# Fitting a helical minibinder to an OsmC-like protein

This site on the OsmC-like protein from Sulfuracidifex mixes oily side chains, a glycine-rich turn, and polar and charged groups. A binder must cover the oily surface without crowding the turn or burying polar atoms that lack partners. Ours, an 89-residue minibinder, approaches with its first and third helices.

Target sequence: MKLTLVLKGDKEPEVDFGGVIRSLMDMYQQGPLFAFMVSIPHCMFVMTKQVCFMNDLKPSLVKVESTFVIDDEKKRNEGKTVIQKVVVSIELQGLSLDQTKKVVDEVKEDCPVYNSFPEKIEIVPHS

Starting binder: NREEVLDALIFAMGLLHDELDDLEDMAKKLKNEKLKKRLMKLVDDKREQREAVKDEVDSSNEKELKKFLIKIERMLAAVNKGISEALAN

Structure prediction before any mutation:
């Protein structure tokens, strides 16, 4: 099973999950696992905006998409919910792919969430 | 698309099932009988509502599944609040 959280916005990001839009706070209130899952693109959204600000880059939209690969066999066999892999896609509308890659490289250096895990979350720039 | 919302809904319903079991186990240990009765009613009501959603999933279109996803997420919020109340007592 793959689950996708899309954070998109200019000022305050909203969360698209299953094609339904809600606030960040609504996701955080749904329990620790959803709070953990949404914290990943939320941290990267904030860091992306900070890196853009510090480099005088003004994307018209910041979109951060996190895809979570769930271990269906552990859920079926052991009743355990396990995230096997996380892939984050960062899109900056109004910036070139080359500019977006440079922003992503700085996010990888600065983001506490990215840097907190021995096995790194994969971050890809999206054009 | 319908498949994306279906996966989201199935995942959320699975979490709700597990958290309802957790809340039930915690509520049964409470000495505060008024709180215990309220939390057990919450568990019973949300289990019934979750089962009603489960029974309708296969016959539901994308728009109906989105409405169910909202309902399940609201139930998760209520159950997590109930867990917090149990832990405080």
């Amino acid at each position: 099973m793959k689950l996708t959280l899309v954070l998109k916005g200019d000022k305050e990001p909203e969360v698209d999950f299953g094609g339904v839009i809600r606030s960040l706070m609504d996701m955080y209130q749904q329990g620790p696992l959803f709070a953990f899952m949404v914290s990943i693109p939320h941290c990267m959204f904030v860091m992306t905006k900070q890196v853009c600000f510090m480099n005088d880059l003004k994307p018209s939209l910041v979109k951060v998409e996190s895809t979570f690969v769930i271990d269906d066999e552990k859920k079926r066999n052991e009743g355990k919910t396990v995230i096997q892999k996380v892939v984050v896609s960062i899109e900056l509308q109004g910036l070139s792919l080359d500019q977006t890659k440079k922003v992503v490289d700085e996010v990888k250096e600065d983001c506490p969430v990215y840097n907190s895990f021995p096995e790194k979350i994969e971050i890809v720039p999206h054009s | 698309n319908r498949e994306e919302v279906l996966d989201a809904l199935i995942f959320a319903m699975g979490l709700l099932h597990d958290e309802l079991d957790d809340l039930e186990d915690m509520a049964k240990k409470l000495k505060n009988e008024k709180l215990k009765k309220r939390l057990m009613k919450l568990v019973d009501d949300k289990r019934e509502q979750r089962e009603a959603v489960k029974d309708e999933v296969d016959s539901s279109n994308e728009k109906e599944l989105k409405k169910f996803l909202i309902k399940i997420e609201r139930m998760l919020a209520a159950v997590n609040k109930g867990i917090s109340e149990a832990l405080a007592n």

Every structure and outcome here comes from a prediction model, and no binding was measured. Each round changes the binder and compares it with the reference, the best design so far.

## Helix 1 and its neighbours

Round 1. Binder Asp7 rests on target Met1, and Asp18 forms a salt bridge with target Lys75. Would Asp7Tyr + Asp18Ser make the binder better?

Prediction: Probably not; it looks far worse. No reliable complex emerges. The bulky ring, the missing charge, or both could be responsible.

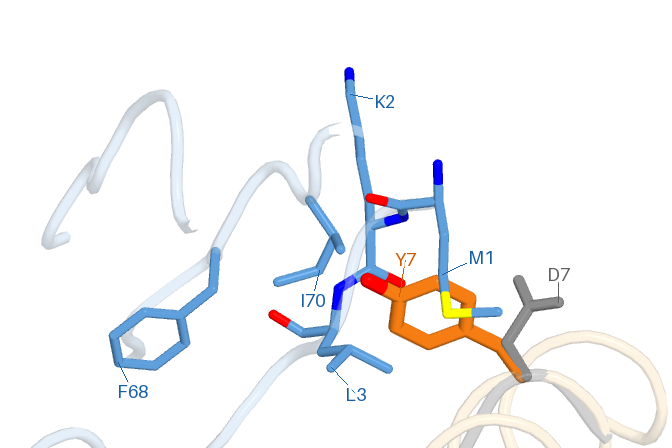
Asp7Tyr, overlaid on the earlier pose near target Met1 and Leu3, with the old side chain gray, the new orange and target residues blue. Dashes in these pictures mark polar contacts in a single prediction; only those that persist from model to model count as bonds in the text.

Round 2. Asp7 touches target Met1, while Leu69 on helix 3 meets target Phe17. Does Asp7Asn + Leu69Met bind more tightly than the reference?

Prediction: No, less tightly. Asn7 keeps its partner and Met69 adds target Val20, so the contacts leave the decline unexplained.

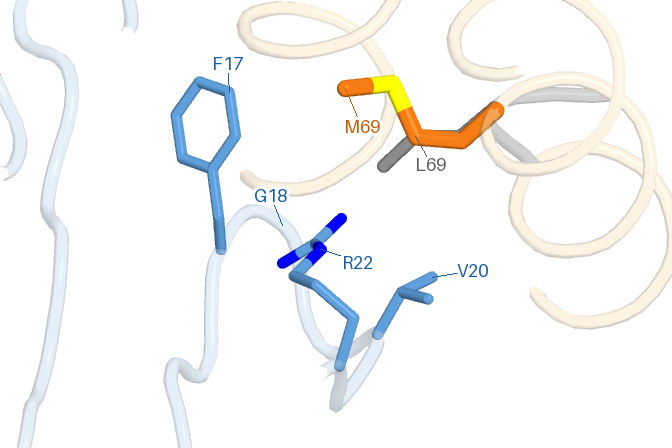
Leu69Met beside target Phe17, Val20 and Arg22.

Round 3. Phe11 nestles among target Met1, Leu3, Leu33, Phe34, Met37, Ile70 and Thr81. Asp7, Asp18 and Lys66 meet target Met1, Lys75 and Gly19/Val20, respectively. What does Asp7Leu + Phe11Lys + Asp18Tyr + Lys66Leu do to binding?

Prediction: It impairs binding severely, leaving the placement uncertain. A charge in that oily pocket is a plausible cause, though the other changes may contribute.

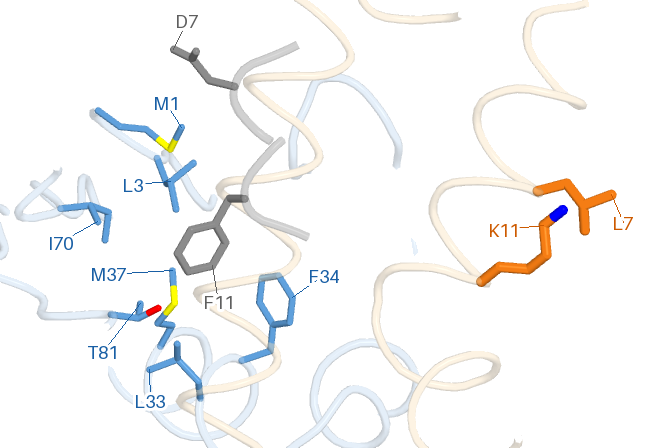
Phe11Lys and Asp7Leu, overlaid on the earlier pose near target Met1, Phe34 and Met37.

Round 4. Leu15 lies against target Leu33 and Phe34. Would Leu15Asn improve the binder?

Prediction: Probably not; it looks about the same, so the reference stays. Asn15 retains only target Phe34, suggesting that this position need not be oily.

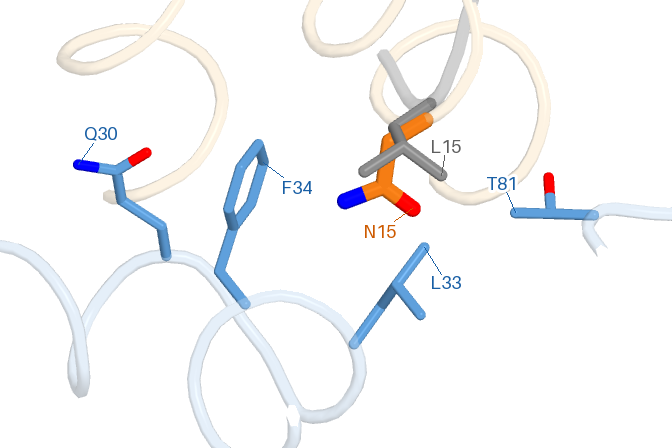
Leu15Asn beside target Leu33 and Phe34.

## Around the glycine turn and the oily pocket

Round 5. Val5 grazes target Gly18. Does the Val5Ala variant bind more tightly?

Prediction: Yes, more tightly, and it becomes the reference. Ala5 still only grazes the turn, but Glu4 and Leu69 now reach target Gly18. Leu69 also gains target Val20, while Phe11 loses target Leu33. The smaller side chain may let the helices settle closer to the turn.

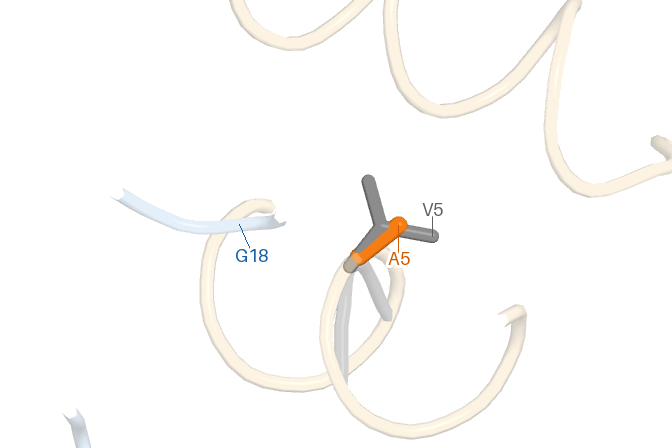
Val5Ala beside target Gly18.

Round 6. Asp7 contacts target Met1, and Asn80 hydrogen-bonds to the backbone of target Gln30. How does Asp7Phe + Asn80Ser affect binding?

Prediction: It weakens binding greatly, with no dependable docking. Serine may be too short for that bond, or the ring too large at position 7.

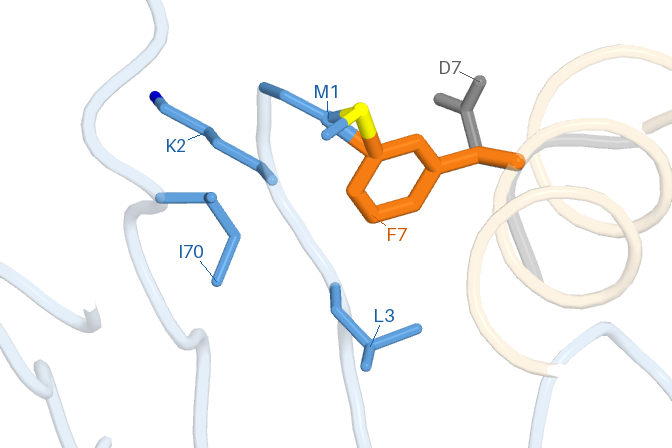
Asp7Phe near target Met1, Lys2 and Leu3.

Round 7. Ala12 brushes target Phe34; Lys66 and Leu69 cover the target's Phe17–Val20 stretch; Glu73 pairs with target Arg22 and hydrogen-bonds to target Gln30. Would Ala12Trp + Lys66His + Leu69His + Glu73Asn be an improvement?

Prediction: Probably not; it looks much worse. The model cannot place it confidently. Crowding, poorer oily packing and the removed charge are all candidates.

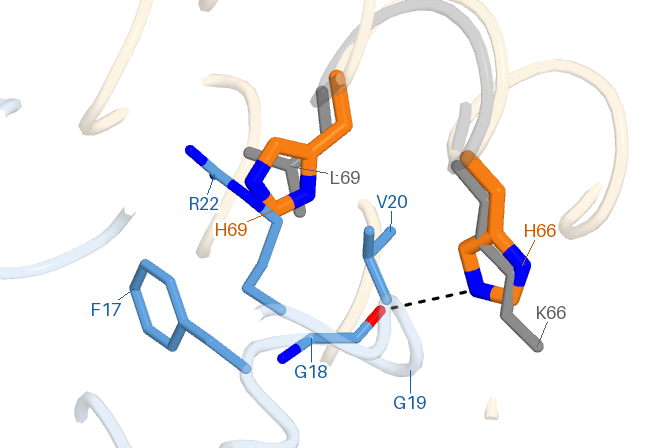
Leu69His and Lys66His near target Phe17, Val20 and Arg22.

Round 8. Glu4 touches target Gly18 and sits near the like-charged target Asp16. Asp7 meets target Met1, Lys66 target Gly19 and Val20, and Leu76 target Gln30 and Phe34. Does Glu4Val + Asp7Ser + Lys66Arg + Leu76Val bind more tightly?

Prediction: No, far less tightly. Ser7 hardly reaches the target, Arg66 loses target Gly19, Val76 loses target Gln30, and Leu69 leaves target Val20. The thinner packing may outweigh any relief from repulsion.

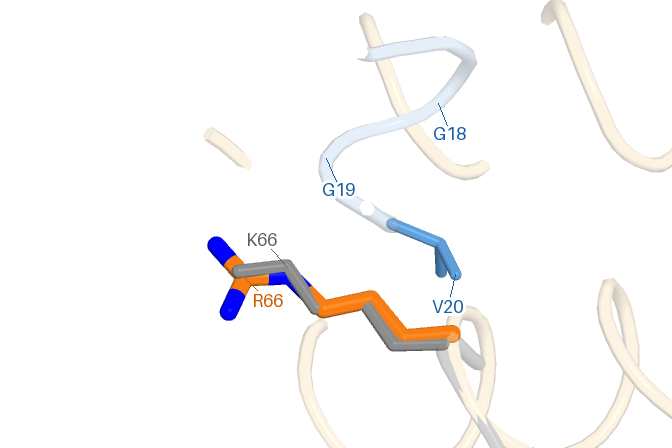
Lys66Arg beside target Gly18, Gly19 and Val20.

Round 9. Ala8 meets target Phe17, Phe11 fills the pocket, Leu15 touches target Leu33 and Phe34, and Glu19 skims target Gln30 to Pro32. What does Ala8Val + Phe11Tyr + Leu15Gln + Glu19Tyr do to binding?

Prediction: It impairs binding sharply. Val8 and Tyr19 gain glycine contacts, but Tyr11 loses target Met1 and Ile70, Gln15 loses target Phe34, and Asp18's salt bridge breaks. Helix 1 may be pushed out of its seat.

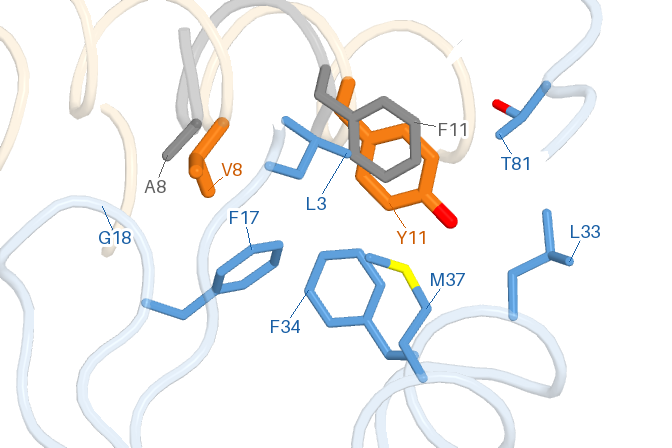
Phe11Tyr and Ala8Val among target Leu3, Phe17, Phe34 and Met37.

Round 10. Lys66 lies across target Gly19 and Val20. Would Lys66Asn make a better binder?

Prediction: Probably not; it looks worse. Asn66 holds only target Val20, while Glu4 loses target Gly18 and Leu76 loses target Gln30. Lysine's long hydrocarbon stem probably covers the turn better.

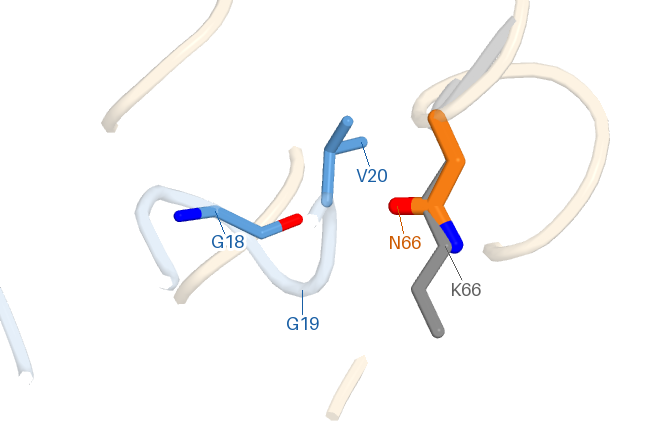
Lys66Asn beside target Gly19 and Val20.

## The glutamine edge and the oily face

Round 11. Glu19 skims target Gln30 to Pro32, Glu48 makes no lasting contact, binder Ile70 touches target Val20, and Leu76 meets target Gln30 and Phe34. Does Glu19Gln + Glu48Ala + Ile70Val + Leu76Asn bind more tightly?

Prediction: Yes, and it becomes the reference. Gln19 hydrogen-bonds to the backbone of target Gln30, Asn80 bonds to that of target Gln29, and Ala77 gains a contact with the latter. Val70 keeps target Val20 and Asn76 keeps target Gln30, though helix 1 trades some packing. Amides, able to donate hydrogen bonds, seem to suit this edge, but no single change can be credited.

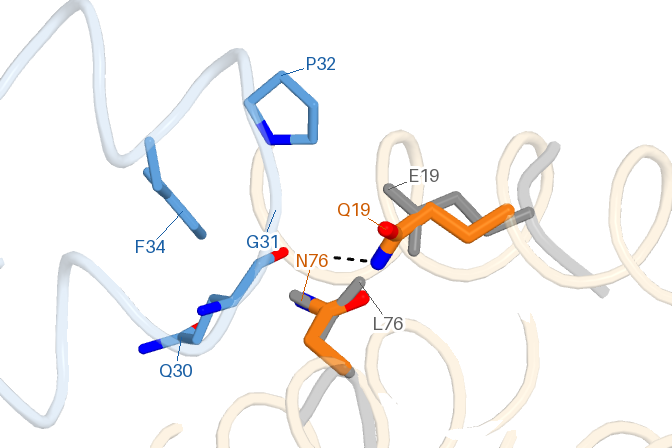
Leu76Asn and Glu19Gln near target Gln30, Gly31 and Phe34.

Round 12. Ala5 grazes target Gly18, and Ala77 rests on target Gln29. How does Ala5Ser + Ala77Leu affect binding?

Prediction: It weakens binding. Ser5 bonds to the backbone of target Gly18 and Leu77 keeps its partner, but hydrogen bonds around target Gln30 rearrange and Gln19's disappears. Leucine may crowd this edge.

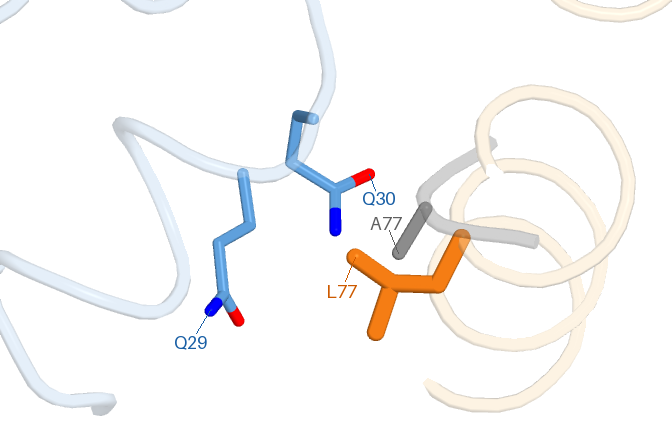
Ala77Leu beside target Gln29 and Gln30.

Round 13. Ala5, Ala8 and Ala12 face target Gly18, Phe17 and Phe34, respectively, and Phe11 occupies the pocket. Would Ala5Val + Ala8Ile + Phe11Arg + Ala12Met help?

Prediction: Probably not; it looks far worse, with no trustworthy arrangement. Burying a charge while enlarging three small residues probably spoils the fit.

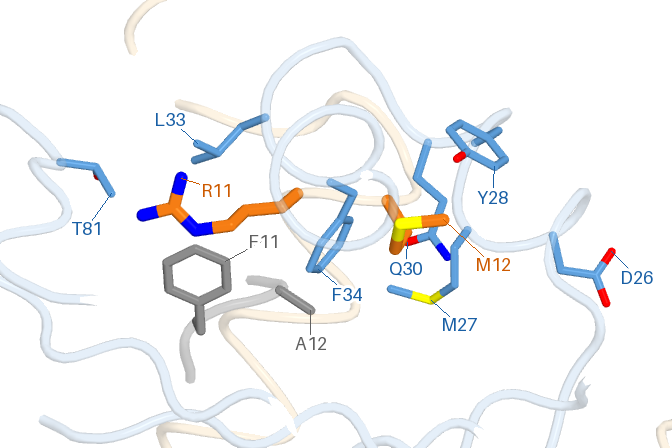
Phe11Arg and Ala12Met, overlaid on the earlier pose near target Leu33, Phe34 and Thr81.

Round 14. Ala8 and Leu69 both touch target Phe17, with Leu69 also meeting target Gly18 and Val20. Does Ala8Trp + Leu69Phe bind more tightly?

Prediction: No, much less tightly. Its position becomes uncertain, perhaps because there is too little room for the added rings.

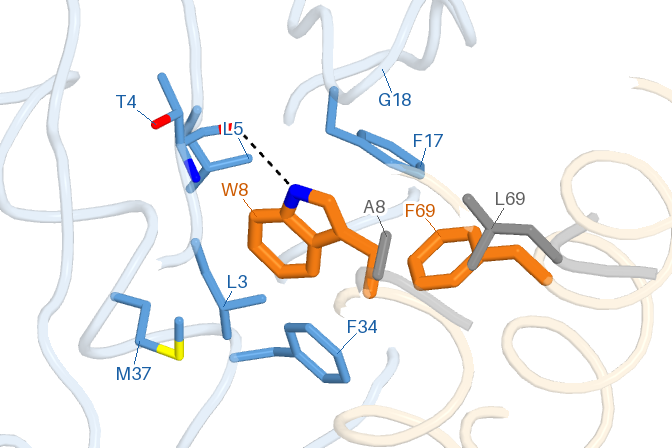
Ala8Trp and Leu69Phe near target Leu5, Phe17 and Phe34.

Round 15. Ala12 touches target Phe34, and Leu69 covers target Phe17, Gly18 and Val20. What does Ala12Val + Leu69His do to binding?

Prediction: It impairs binding greatly. Val12 keeps its partner, and His69 trades target Gly18 for a hydrogen bond to target Arg22. Phe11 gains target Phe17 but loses target Met1 and Ile70, so a shifted anchor may outweigh the new bond.

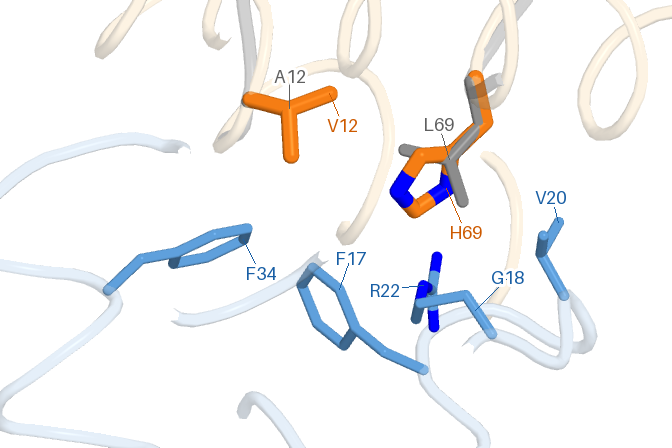
Leu69His and Ala12Val near target Phe17, Arg22 and Phe34.

## The binder's outer surface and contact face

Round 16. Neither Lys29 on helix 1 nor Arg50 on helix 2 steadily touches the target. Would Lys29Glu + Arg50His make the binder better?

Prediction: Probably, yes, and it becomes the reference. The new residues also stay clear of the target, so contacts offer no explanation. Overall charge or the binder's own fold might matter.

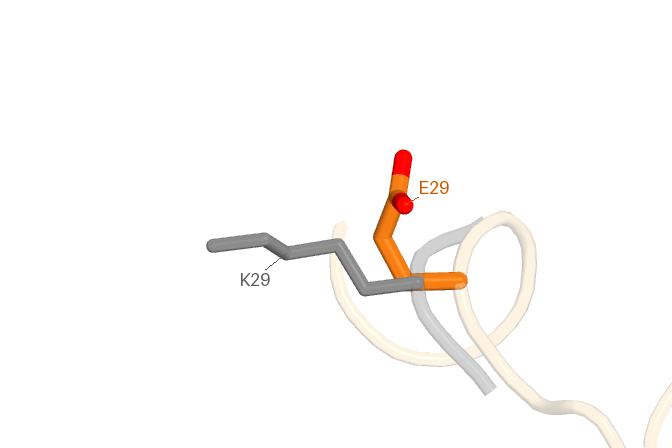
Lys29Glu, with no target residue near enough to draw.

Round 17. Ala5 grazes target Gly18, Asp7 touches target Met1, Phe11 fills the pocket, and Glu73 engages target Arg22 and Gln30. Does Ala5Gly + Asp7Gln + Phe11Val + Glu73Trp bind more tightly?

Prediction: No, far less tightly, and no convincing complex forms. Valine probably underfills the pocket, tryptophan cannot make the salt bridge, and glycine may loosen the helix.

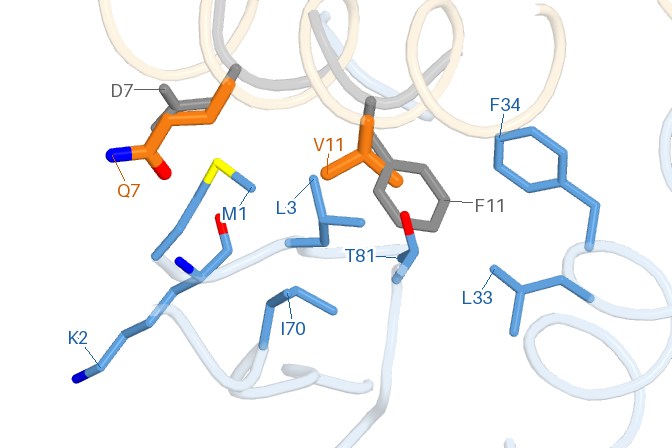
Phe11Val and Asp7Gln near target Met1, Leu3 and Phe34.

Round 18. Lys66 and Leu69 together cover the target's Phe17–Val20 stretch. How does Lys66Trp + Leu69Asp affect binding?

Prediction: It weakens binding severely, leaving the docking unresolved. Aspartate likely suits this oily patch poorly, and tryptophan may crowd the turn.

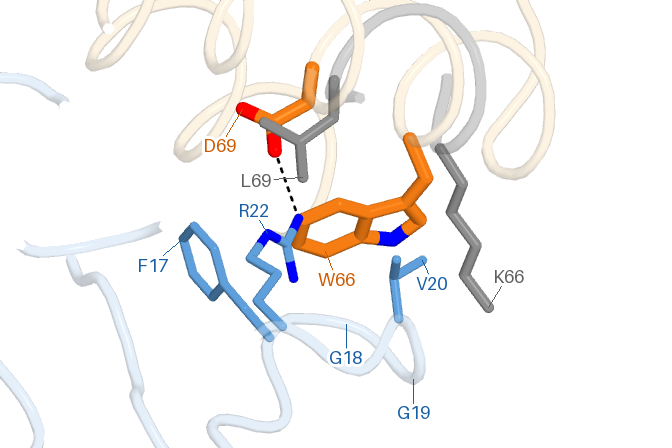
Leu69Asp and Lys66Trp near target Phe17, Gly19 and Val20.

Round 19. Leu15 touches target Phe34, while Lys67, Met75 and Val79 make no lasting target contact. Would Leu15Asn + Lys67Ala + Met75Gln + Val79Ala be an improvement?

Prediction: Probably not; it looks about the same, and the reference stays. Asn15 keeps target Phe34 and bonds to the backbone of target Gln30, while the others remain out of contact. Position 15 again seems tolerant.

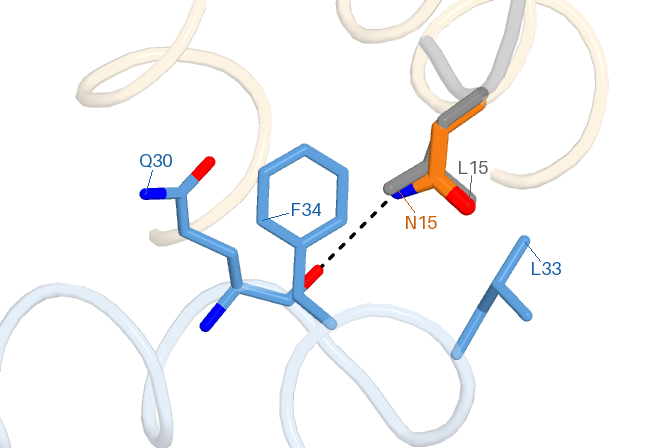
Leu15Asn beside target Gln30, Leu33 and Phe34.

## What this target asks of a binder

The best design, from round 16, carries Val5Ala + Glu19Gln + Lys29Glu + Glu48Ala + Arg50His + Ile70Val + Leu76Asn. It is predicted to be far better than the start, with a confidently modelled interface.

Final binder: NREEALDALIFAMGLLHDQLDDLEDMAKELKNEKLKKRLMKLVDDKRAQHEAVKDEVDSSNEKELKKFLVKIERMNAAVNKGISEALAN

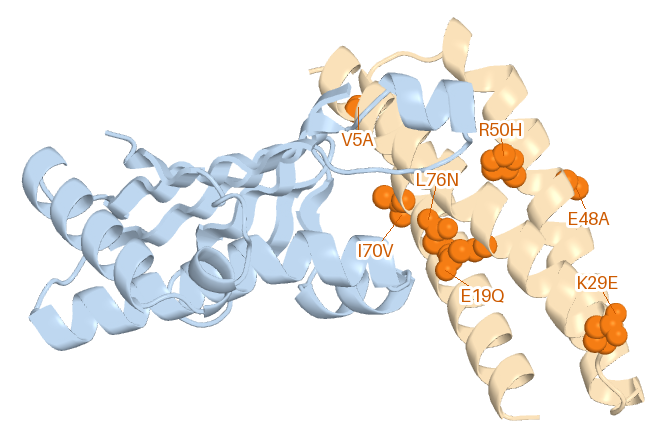
The final complex, target pale blue and binder pale orange, with side chains that differ from the start as orange spheres.

The predictions favor Phe11 in the pocket lined by target Leu3, Leu33, Phe34, Met37, Ile70 and Thr81, flanked by small alanines at binder positions 5, 8 and 12. They favor Leu69 and Val70 against the target's Phe17–Val20 stretch, with long Lys66 across the turn. At the polar edge, they favor Glu73 opposite target Arg22, and Gln19, Asn76 and Asn80 around target Gln29 and Gln30, beside a small Ala77. Position 15 accepts leucine or asparagine.

The predictions argue against charge or a small residue at binder position 11, polar residues at 69, and bulky rings at 7, 8 and 12. Most of these preferences are inferred from combined changes; only those at 5, 15 and 66 were tested alone. An added hydrogen bond is not enough by itself, and seems worthwhile only when the surrounding fit survives.